Scientist: How does a nanobody grip a surface where aromatic rings lie among charged side chains? It has to cover the rings without stranding a charge away from water. That is the problem on this largely helical site of a DUF5071 domain-containing protein.

Target: MDIRELIPKHKKDFESIEKLKTLDLEELKLILPELLEWLQDMNWPIAREIQTILLHFPEDLTPHIRRIFRTSDGEWKYWILYSLLTDLPKHILIDLKPDLERINNYPTEDEKSSDLKYIVEDLLQRLE

Starting nanobody: QVQLVESGGALVQPGGSLRLSCAASGFTVPIIAMRWYRQAPGKEREWVAGIFTFGGRTSYEDSVEGRFTISRDDARNTVYLQMNSLKPEDTAVYYCAAVVYNFNGPPEHYWGQGTQVTVSS

Co-folded model of the target and the binder:
């Protein structure tokens, strides 16, 4: 079976969500970047379900989260911060501390316009 | 006391237009997003549209895209749903929802009372 066929195809593709729940970690690792793209807008109906699936693999998310932080999509960054990072174990979150400090001290224009400072300060306080 | 109050629902003929309003009051923490849902008799409630507060990005369910427009008035803390080219299948109770920042966990969700839209000859 081609695992890429299970990547959701539209905002209400709960059928794909149910199939994704049957996969193991090694299968899901192959499509983590594509699943993270479905968190670009948490208004999308399937986004919460995908967030839940992703939180089963907290150790594998870090490189992909860093890549998202290098984009210019402030809304995506907001939802990643609030939806994933707030639920990550502290020992994983600490690996992202330098990225959080960069956003806090040297935010890009998209990061300012999406008002990331409040969430980033909250996350940094949890690491103290 | 937090409240979401919808208004603007009415009986309208096919092809007509309506504008729904949802006024938010009493919130002491940020509203992250506002959404419209609808529920037809005997059916499950379905998402219609959403708007992100901080950048204003909007999104729509496929069957309403191009006909419905969600917008927000920051000064009034109010979100709107402009519904054009209405069809009988748009008949439903329309609900406003707010996604609200929660310091202690997942976002909290608040709902309005609903406003009835009926599209009929």
């Amino acid at each position: 079976m081609d695992i890429r066929e299970l990547i959701p195809k539209h905002k209400k593709d709960f059928e794909s969500i149910e199939k994704l729940k049957t996969l193991d970690l090694e299968e899901l690792k192959l499509i983590l970047p594509e699943l993270l793209e479905w968190l670009q807008d948490m208004n999308w109906p399937i986004a919460r379900e995908i967030q839940t699936i992703l939180l089963h693999f907290p150790e594998d998310l870090t490189p992909h989260i860093r890549r998202i932080f290098r984009t210019s999509d402030g809304e995506w960054k907001y939802w990643i911060l609030y939806s994933l990072l707030t639920d990550l174990p502290k020992h994983i979150l600490i690996d992202l501390k330098p990225d959080l400090e960069r956003i806090n001290n040297y935010p890009t224009e998209d990061e300012k316009s999406s008002d990331l400072k409040y969430i980033v300060e909250d996350l940094l306080q949890r690491l103290e | 006391q937090v409240q979401l109050v919808e208004s603007g629902g009415a009986l309208v003929q096919p092809g007509g237009s309506l504008r729904l309003s949802c006024a938010a009051s009493g919130f002491t923490v940020p509203i992250i997003a506002m959404r419209w849902y609808r529920q037809a008799p005997g059916k499950e409630r379905e998402w219609v549209a959403g708007i992100f507060t901080f950048g204003g990005r909007t999104s729509y369910e496929d069957s309403v895209e191009g006909r419905f427009t969600i917008s927000r008035d920051d000064a009034r803390n109010t979100v709107y749903l402009q519904m054009n080219s209405l069809k009988p299948e748009d008949t439903a109770v329309y609900y406003c929802a707010a996604v609200v920042y929660n310091f202690n966990g997942p976002p909290e969700h608040y709902w309005g009372q609903g406003t009835q839209v009926t599209v009929s000859s």

Colleague: The structures and outcomes here are all computed, so they are plausible but unconfirmed by measurement. Numbering is sequential along each chain, with no antibody scheme. Every swap is in the binder, and each candidate is built on and compared with the best design so far, the reference.

Scientist: Is binding gained or reduced with I32D/Y101F?

Colleague: Reduced, in the prediction. I32 in CDR1 rests against the target's Y78, W79 and Y82. Y101 in CDR3 touches target Y82, Y118 and I119 and hydrogen-bonds to D122. The candidate has no reliable pose. Burying an acid or removing the hydroxyl could each be costly, but the pair doesn't separate them.

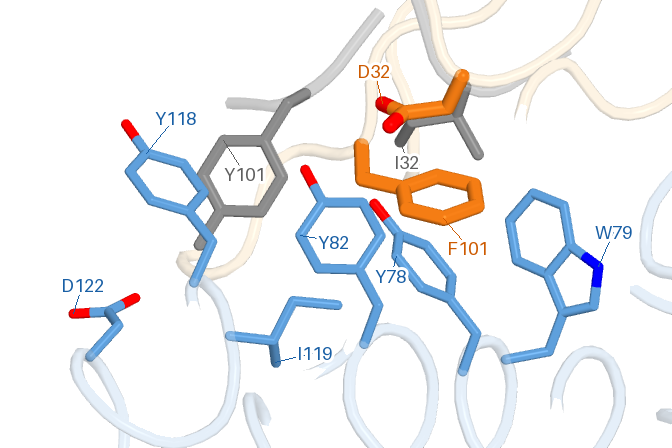
I32D/Y101F laid onto the reference pose near target Y78, W79, Y82 and D122, with old side chains gray, new ones orange and target residues blue. Here and below, any dashes link polar atoms that lie close in one sampled model; the description keeps to bonds found in a majority of the models.

Scientist: Is F54I better, worse or the same as the reference?

Colleague: Worse, as modelled. F54 in CDR2 lies against target Y78, S114 and D115. With isoleucine the placement is uncertain; a short, branched chain may fail to cover what the flat ring does.

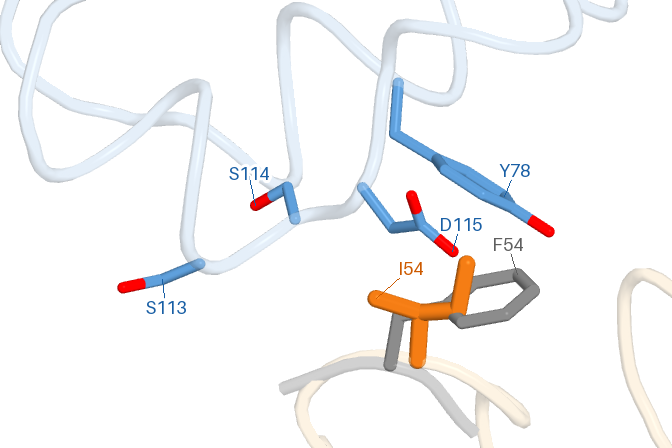
F54I beside target Y78, S114 and D115.

Scientist: Does Y101R outperform the reference?

Colleague: No, it is predicted to underperform. Arginine could in principle pair with target D122, but no dependable pose supports that. It gives up the ring that fits among target Y82, Y118 and I119, which probably matters.

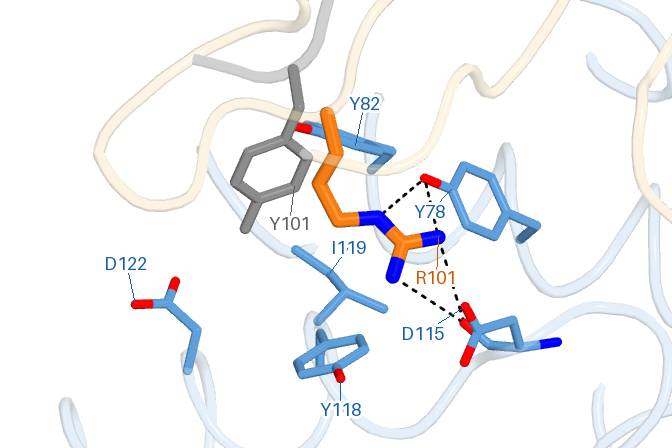
Y101R among target Y82, Y118, I119 and D122.

Scientist: Is P107R likely to strengthen binding?

Colleague: No, it is expected to weaken it. P107 in CDR3 leans on target Y82, while arginine's contacts are unresolved. Proline restricts the backbone, so the swap may cost both loop shape and a compact contact.

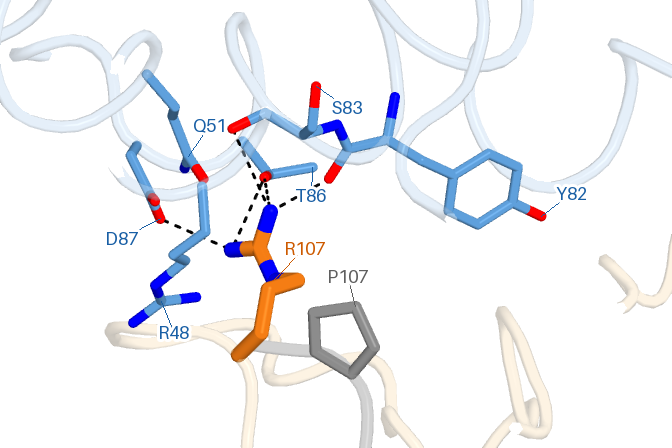
P107R near target R48, Y82, S83 and D87.

Scientist: Does I32Y gain or lose binding?

Colleague: It is predicted to lose, and the complex can't be placed with confidence. Another ring might seem suited to target Y78, W79 and Y82, but the space isoleucine fills may be too small for tyrosine.

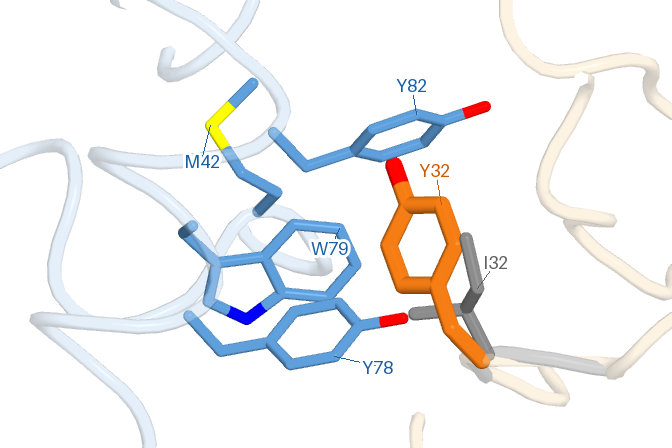
I32Y laid onto the reference pose by target Y78, W79 and Y82.

Scientist: Is V100P/F103E better, worse or the same?

Colleague: Computed to be worse, with no settled arrangement. In CDR3, V100 only grazes target Y82, and F103 sits on target Y118. Proline could distort the loop and glutamate removes an aromatic contact; either might be responsible.

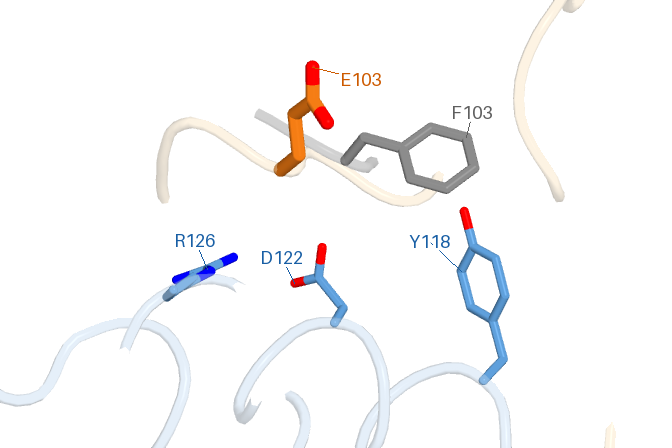
F103E near target Y118, D122 and R126.

Scientist: Does P30L beat the reference?

Colleague: No, it falls short in the prediction. P30 in CDR1 contacts target Y118. Leucine is also nonpolar, yet yields no trustworthy pose, so proline's compactness or rigidity may be what counts.

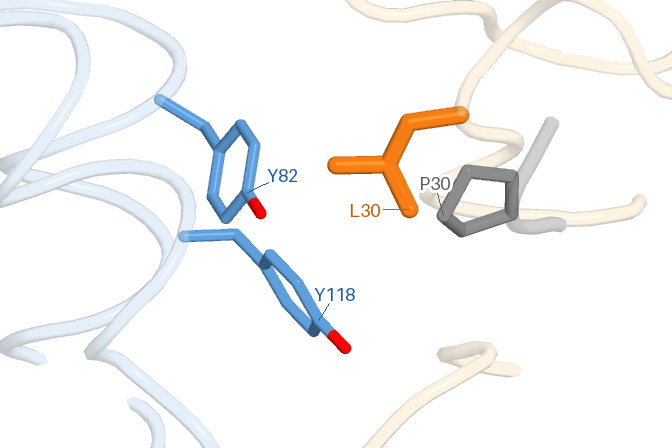
P30L beside target Y82 and Y118.

Scientist: Is F54R likely to strengthen binding?

Colleague: No, predicted binding weakens. Target D115 offers a possible partner for arginine, but the candidate's geometry is unclear. Losing the ring against target Y78 and S114 is a plausible cost.

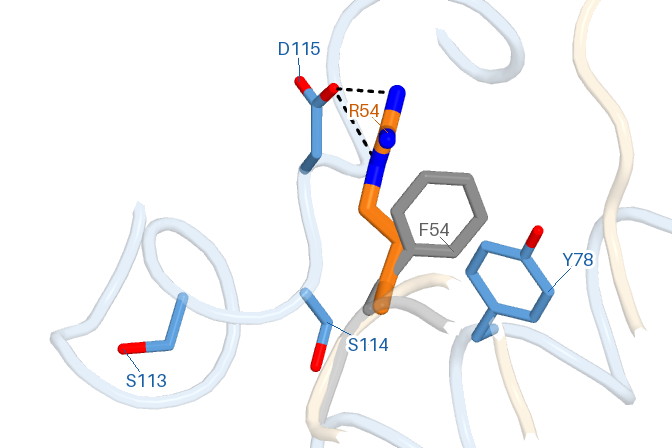
F54R near target Y78, S114 and D115.

Scientist: Is binding gained or reduced with H109D?

Colleague: Gained, by prediction, and this becomes the reference. H109 in CDR3 just brushes target R48, and aspartate holds no steady contact. Elsewhere, binder R57 adds a backbone hydrogen bond to target E75. Attraction toward R48 might help, but the local contacts don't explain the gain.

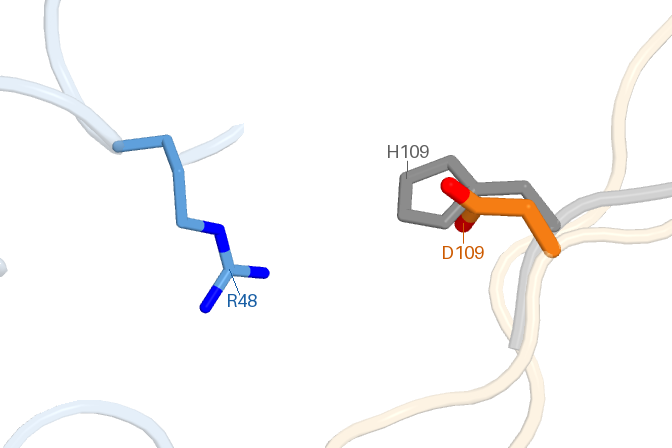
H109D near target R48.

Scientist: How does S59N compare: better, worse or the same?

Colleague: Far worse, as computed. S59 in CDR2 hydrogen-bonds to target D41, and with asparagine no credible pose emerges. An amide can donate hydrogen bonds too, so the trouble is presumably its size or geometry.

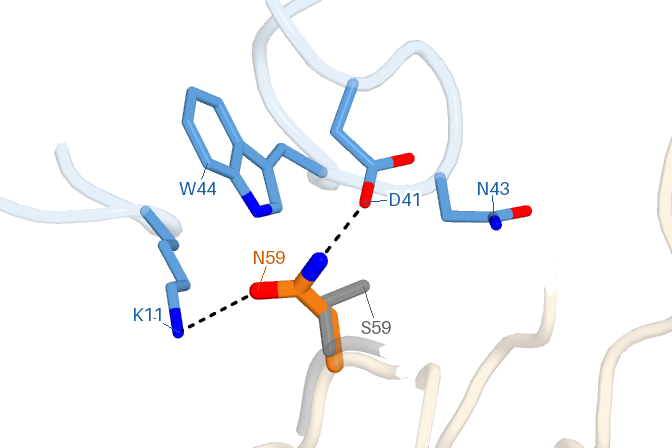
S59N among target K11, D41, N43 and W44.

Scientist: Does R57P/F103R outperform the reference?

Colleague: Yes, it is predicted to, and both swaps carry forward alongside D109. R57 in CDR2 forms salt bridges with target D73 and E75 and hydrogen bonds with Q40 and E75; proline keeps only the packing against E75. F103, which in this reference lies on target D122, becomes an arginine that keeps that contact, adds a salt bridge to it and makes a backbone hydrogen bond to target R126.

Elsewhere, binder I32 and Y60 gain backbone hydrogen bonds to target Y78 and K11 respectively, while binder N102 and P107 lose contact with target Y82. A cation should suit D122 better than a phenyl ring, but neither swap can take the credit alone.

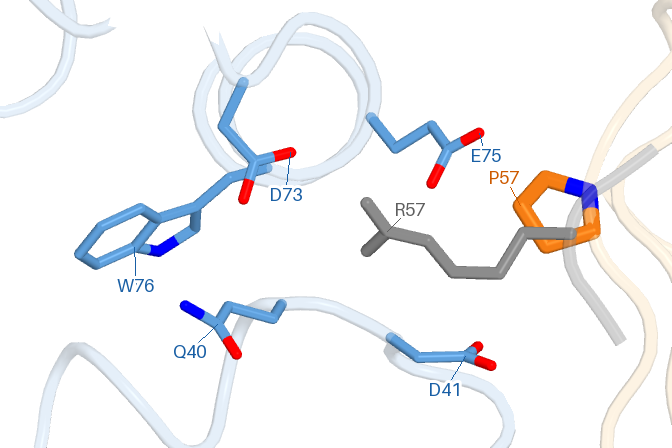
R57P near target Q40, D73 and E75.

Scientist: Is N104R likely to tighten binding?

Colleague: No, it is expected to loosen it. N104 in CDR3 scarcely reaches target T86, and arginine finds no lasting partner. The contacts leave this loss unexplained.

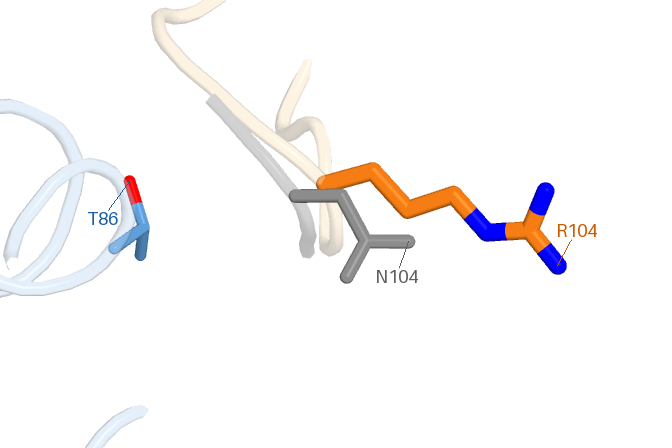
N104R beside target T86.

Scientist: With Y101H, is binding gained or reduced?

Colleague: Greatly reduced, in the prediction. Histidine keeps the hydrogen bond to target D122 and still meets Y82 and Y118, but loses tyrosine's packing against T86, I119 and D122. Binder G105 also loses its hydrogen bonds to target T86. The bond to D122 seems insufficient without the larger ring.

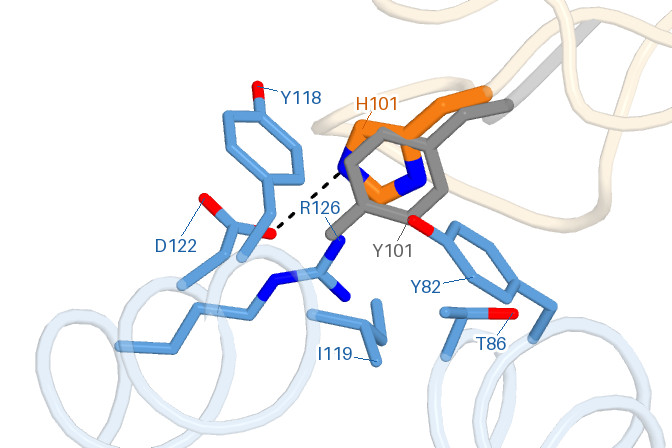
Y101H among target Y82, T86, Y118, I119 and D122.

Scientist: Is I32L better, worse or the same?

Colleague: About the same as modelled, so I32 stays. Leucine touches the same target rings, Y78, W79 and Y82, and keeps the backbone hydrogen bond to Y78. Binder V99 gains contact with W79, while binder G105 loses a hydrogen bond to target T86. Either aliphatic shape appears to fit.

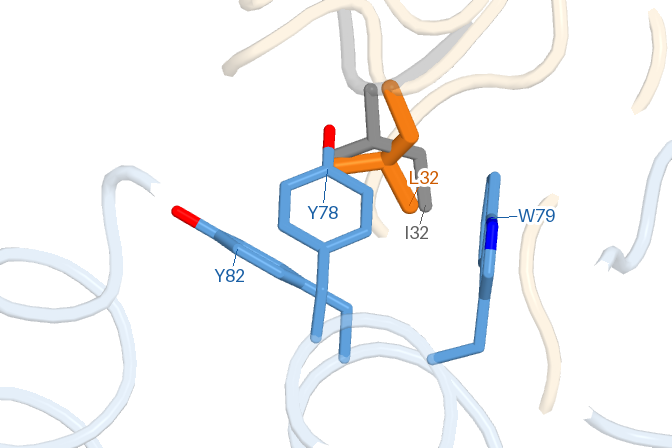
I32L against target Y78, W79 and Y82.

Scientist: Does D109I outperform the reference?

Colleague: Yes, in the prediction, and I109 is kept. In this reference D109 has a salt bridge with target R48, whereas isoleucine makes no stable contact. However, binder P106 now packs against R48, and binder R35 no longer sits close to that like charge. The benefit may be indirect, through rearrangement around R48. Since aspartate improves on histidine and isoleucine on aspartate, charge alone doesn't account for this position.

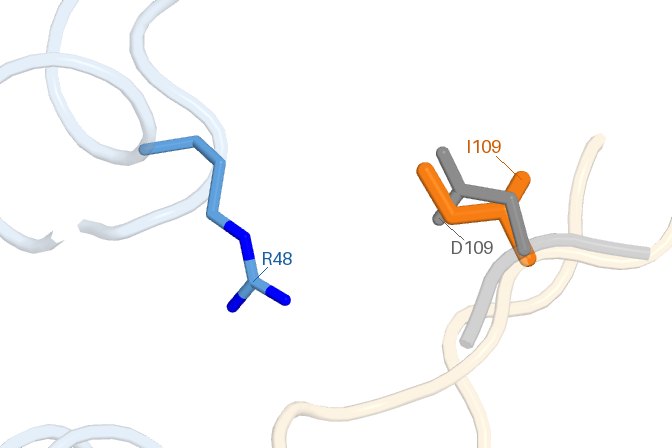
D109I near target R48.

Scientist: On this reference, is F54R likely to strengthen binding?

Colleague: No, it again weakens predicted binding. This time arginine is seen forming a salt bridge with target D115, but phenylalanine's contacts with Y78 and S114 are gone. The charge pair apparently doesn't repay the lost packing.

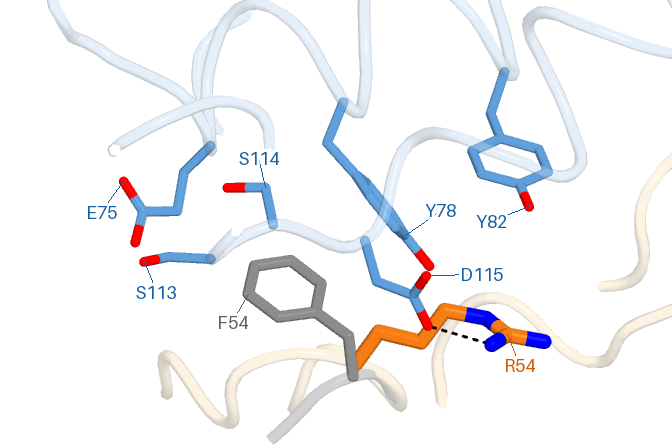
F54R with target E75, Y78, S114 and D115.

Scientist: And is binding gained or reduced with I32D/Y101F here?

Colleague: Sharply reduced, as computed, with no well-defined pose. An acid replaces I32 against target Y78, W79 and Y82, and Y101 loses the hydroxyl that bonds to target D122. Their shares of the loss remain unknown.

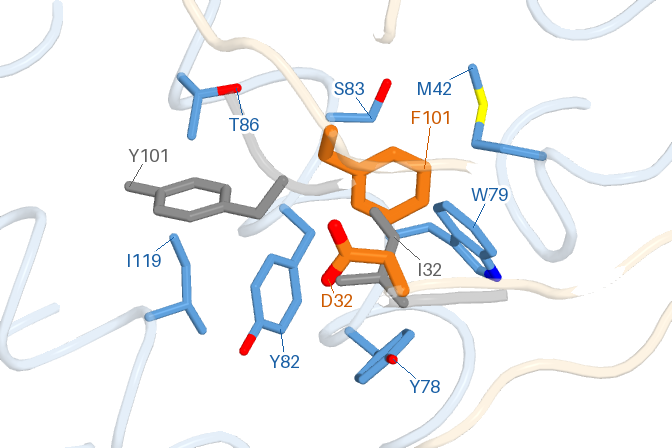
I32D/Y101F laid onto the reference pose near target Y78, W79, Y82, T86 and I119.

Scientist: Is I32E better, worse or the same?

Colleague: Far worse by prediction, and it can't be reliably positioned. Here an acid alone replaces the isoleucine against target Y78, W79 and Y82. Stripping water from a carboxylate among those rings is probably expensive, which suggests aspartate could hurt for the same reason.

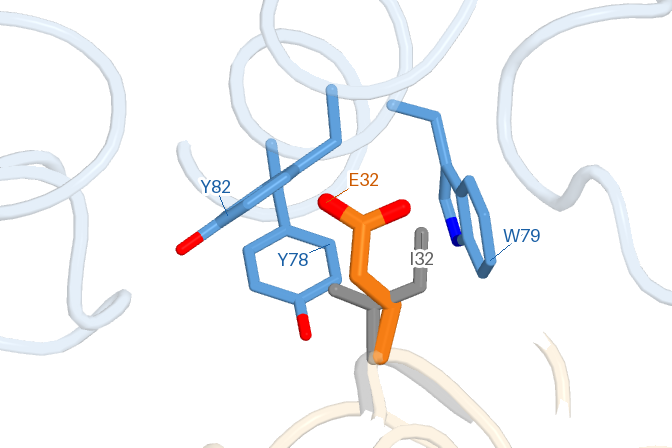
I32E laid onto the reference pose by target Y78, W79 and Y82.

Scientist: Which design ranks highest overall?

Colleague: The one carrying R57P/F103R/H109I relative to the start. Its predicted binding is far better, and its interface is modelled with confidence.

Final nanobody: QVQLVESGGALVQPGGSLRLSCAASGFTVPIIAMRWYRQAPGKEREWVAGIFTFGGPTSYEDSVEGRFTISRDDARNTVYLQMNSLKPEDTAVYYCAAVVYNRNGPPEIYWGQGTQVTVSS

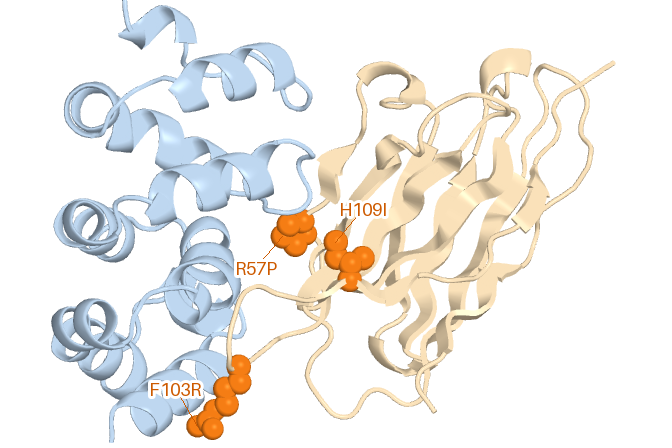
The final complex, with the target pale blue, the binder pale orange and the R57P/F103R/H109I side chains as orange spheres.

Scientist: So what does this target want from a binder?

Colleague: The predictions favor close nonpolar cover of its aromatic patch. That means isoleucine or leucine at binder position 32 against target Y78, W79 and Y82, phenylalanine at 54 against Y78, and tyrosine at 101 to span target Y82, Y118 and I119 while bonding to D122. They also favor the binder's prolines at 30 and 107, and a small serine at 59 facing target D41.

Around that core, they favor binder P57 and R103 taken together, with arginine pairing with target D122, and isoleucine at 109, apparently for indirect reasons. The binder's framework acids E46, E61 and D62 pair with target K12 or K11, though no candidate tests them. The predictions argue against acids or tyrosine at binder position 32, asparagine at 59, arginine at 104 or 107, and giving up the full ring at 54 or 101, even when the replacement offers a salt bridge or keeps a hydrogen bond.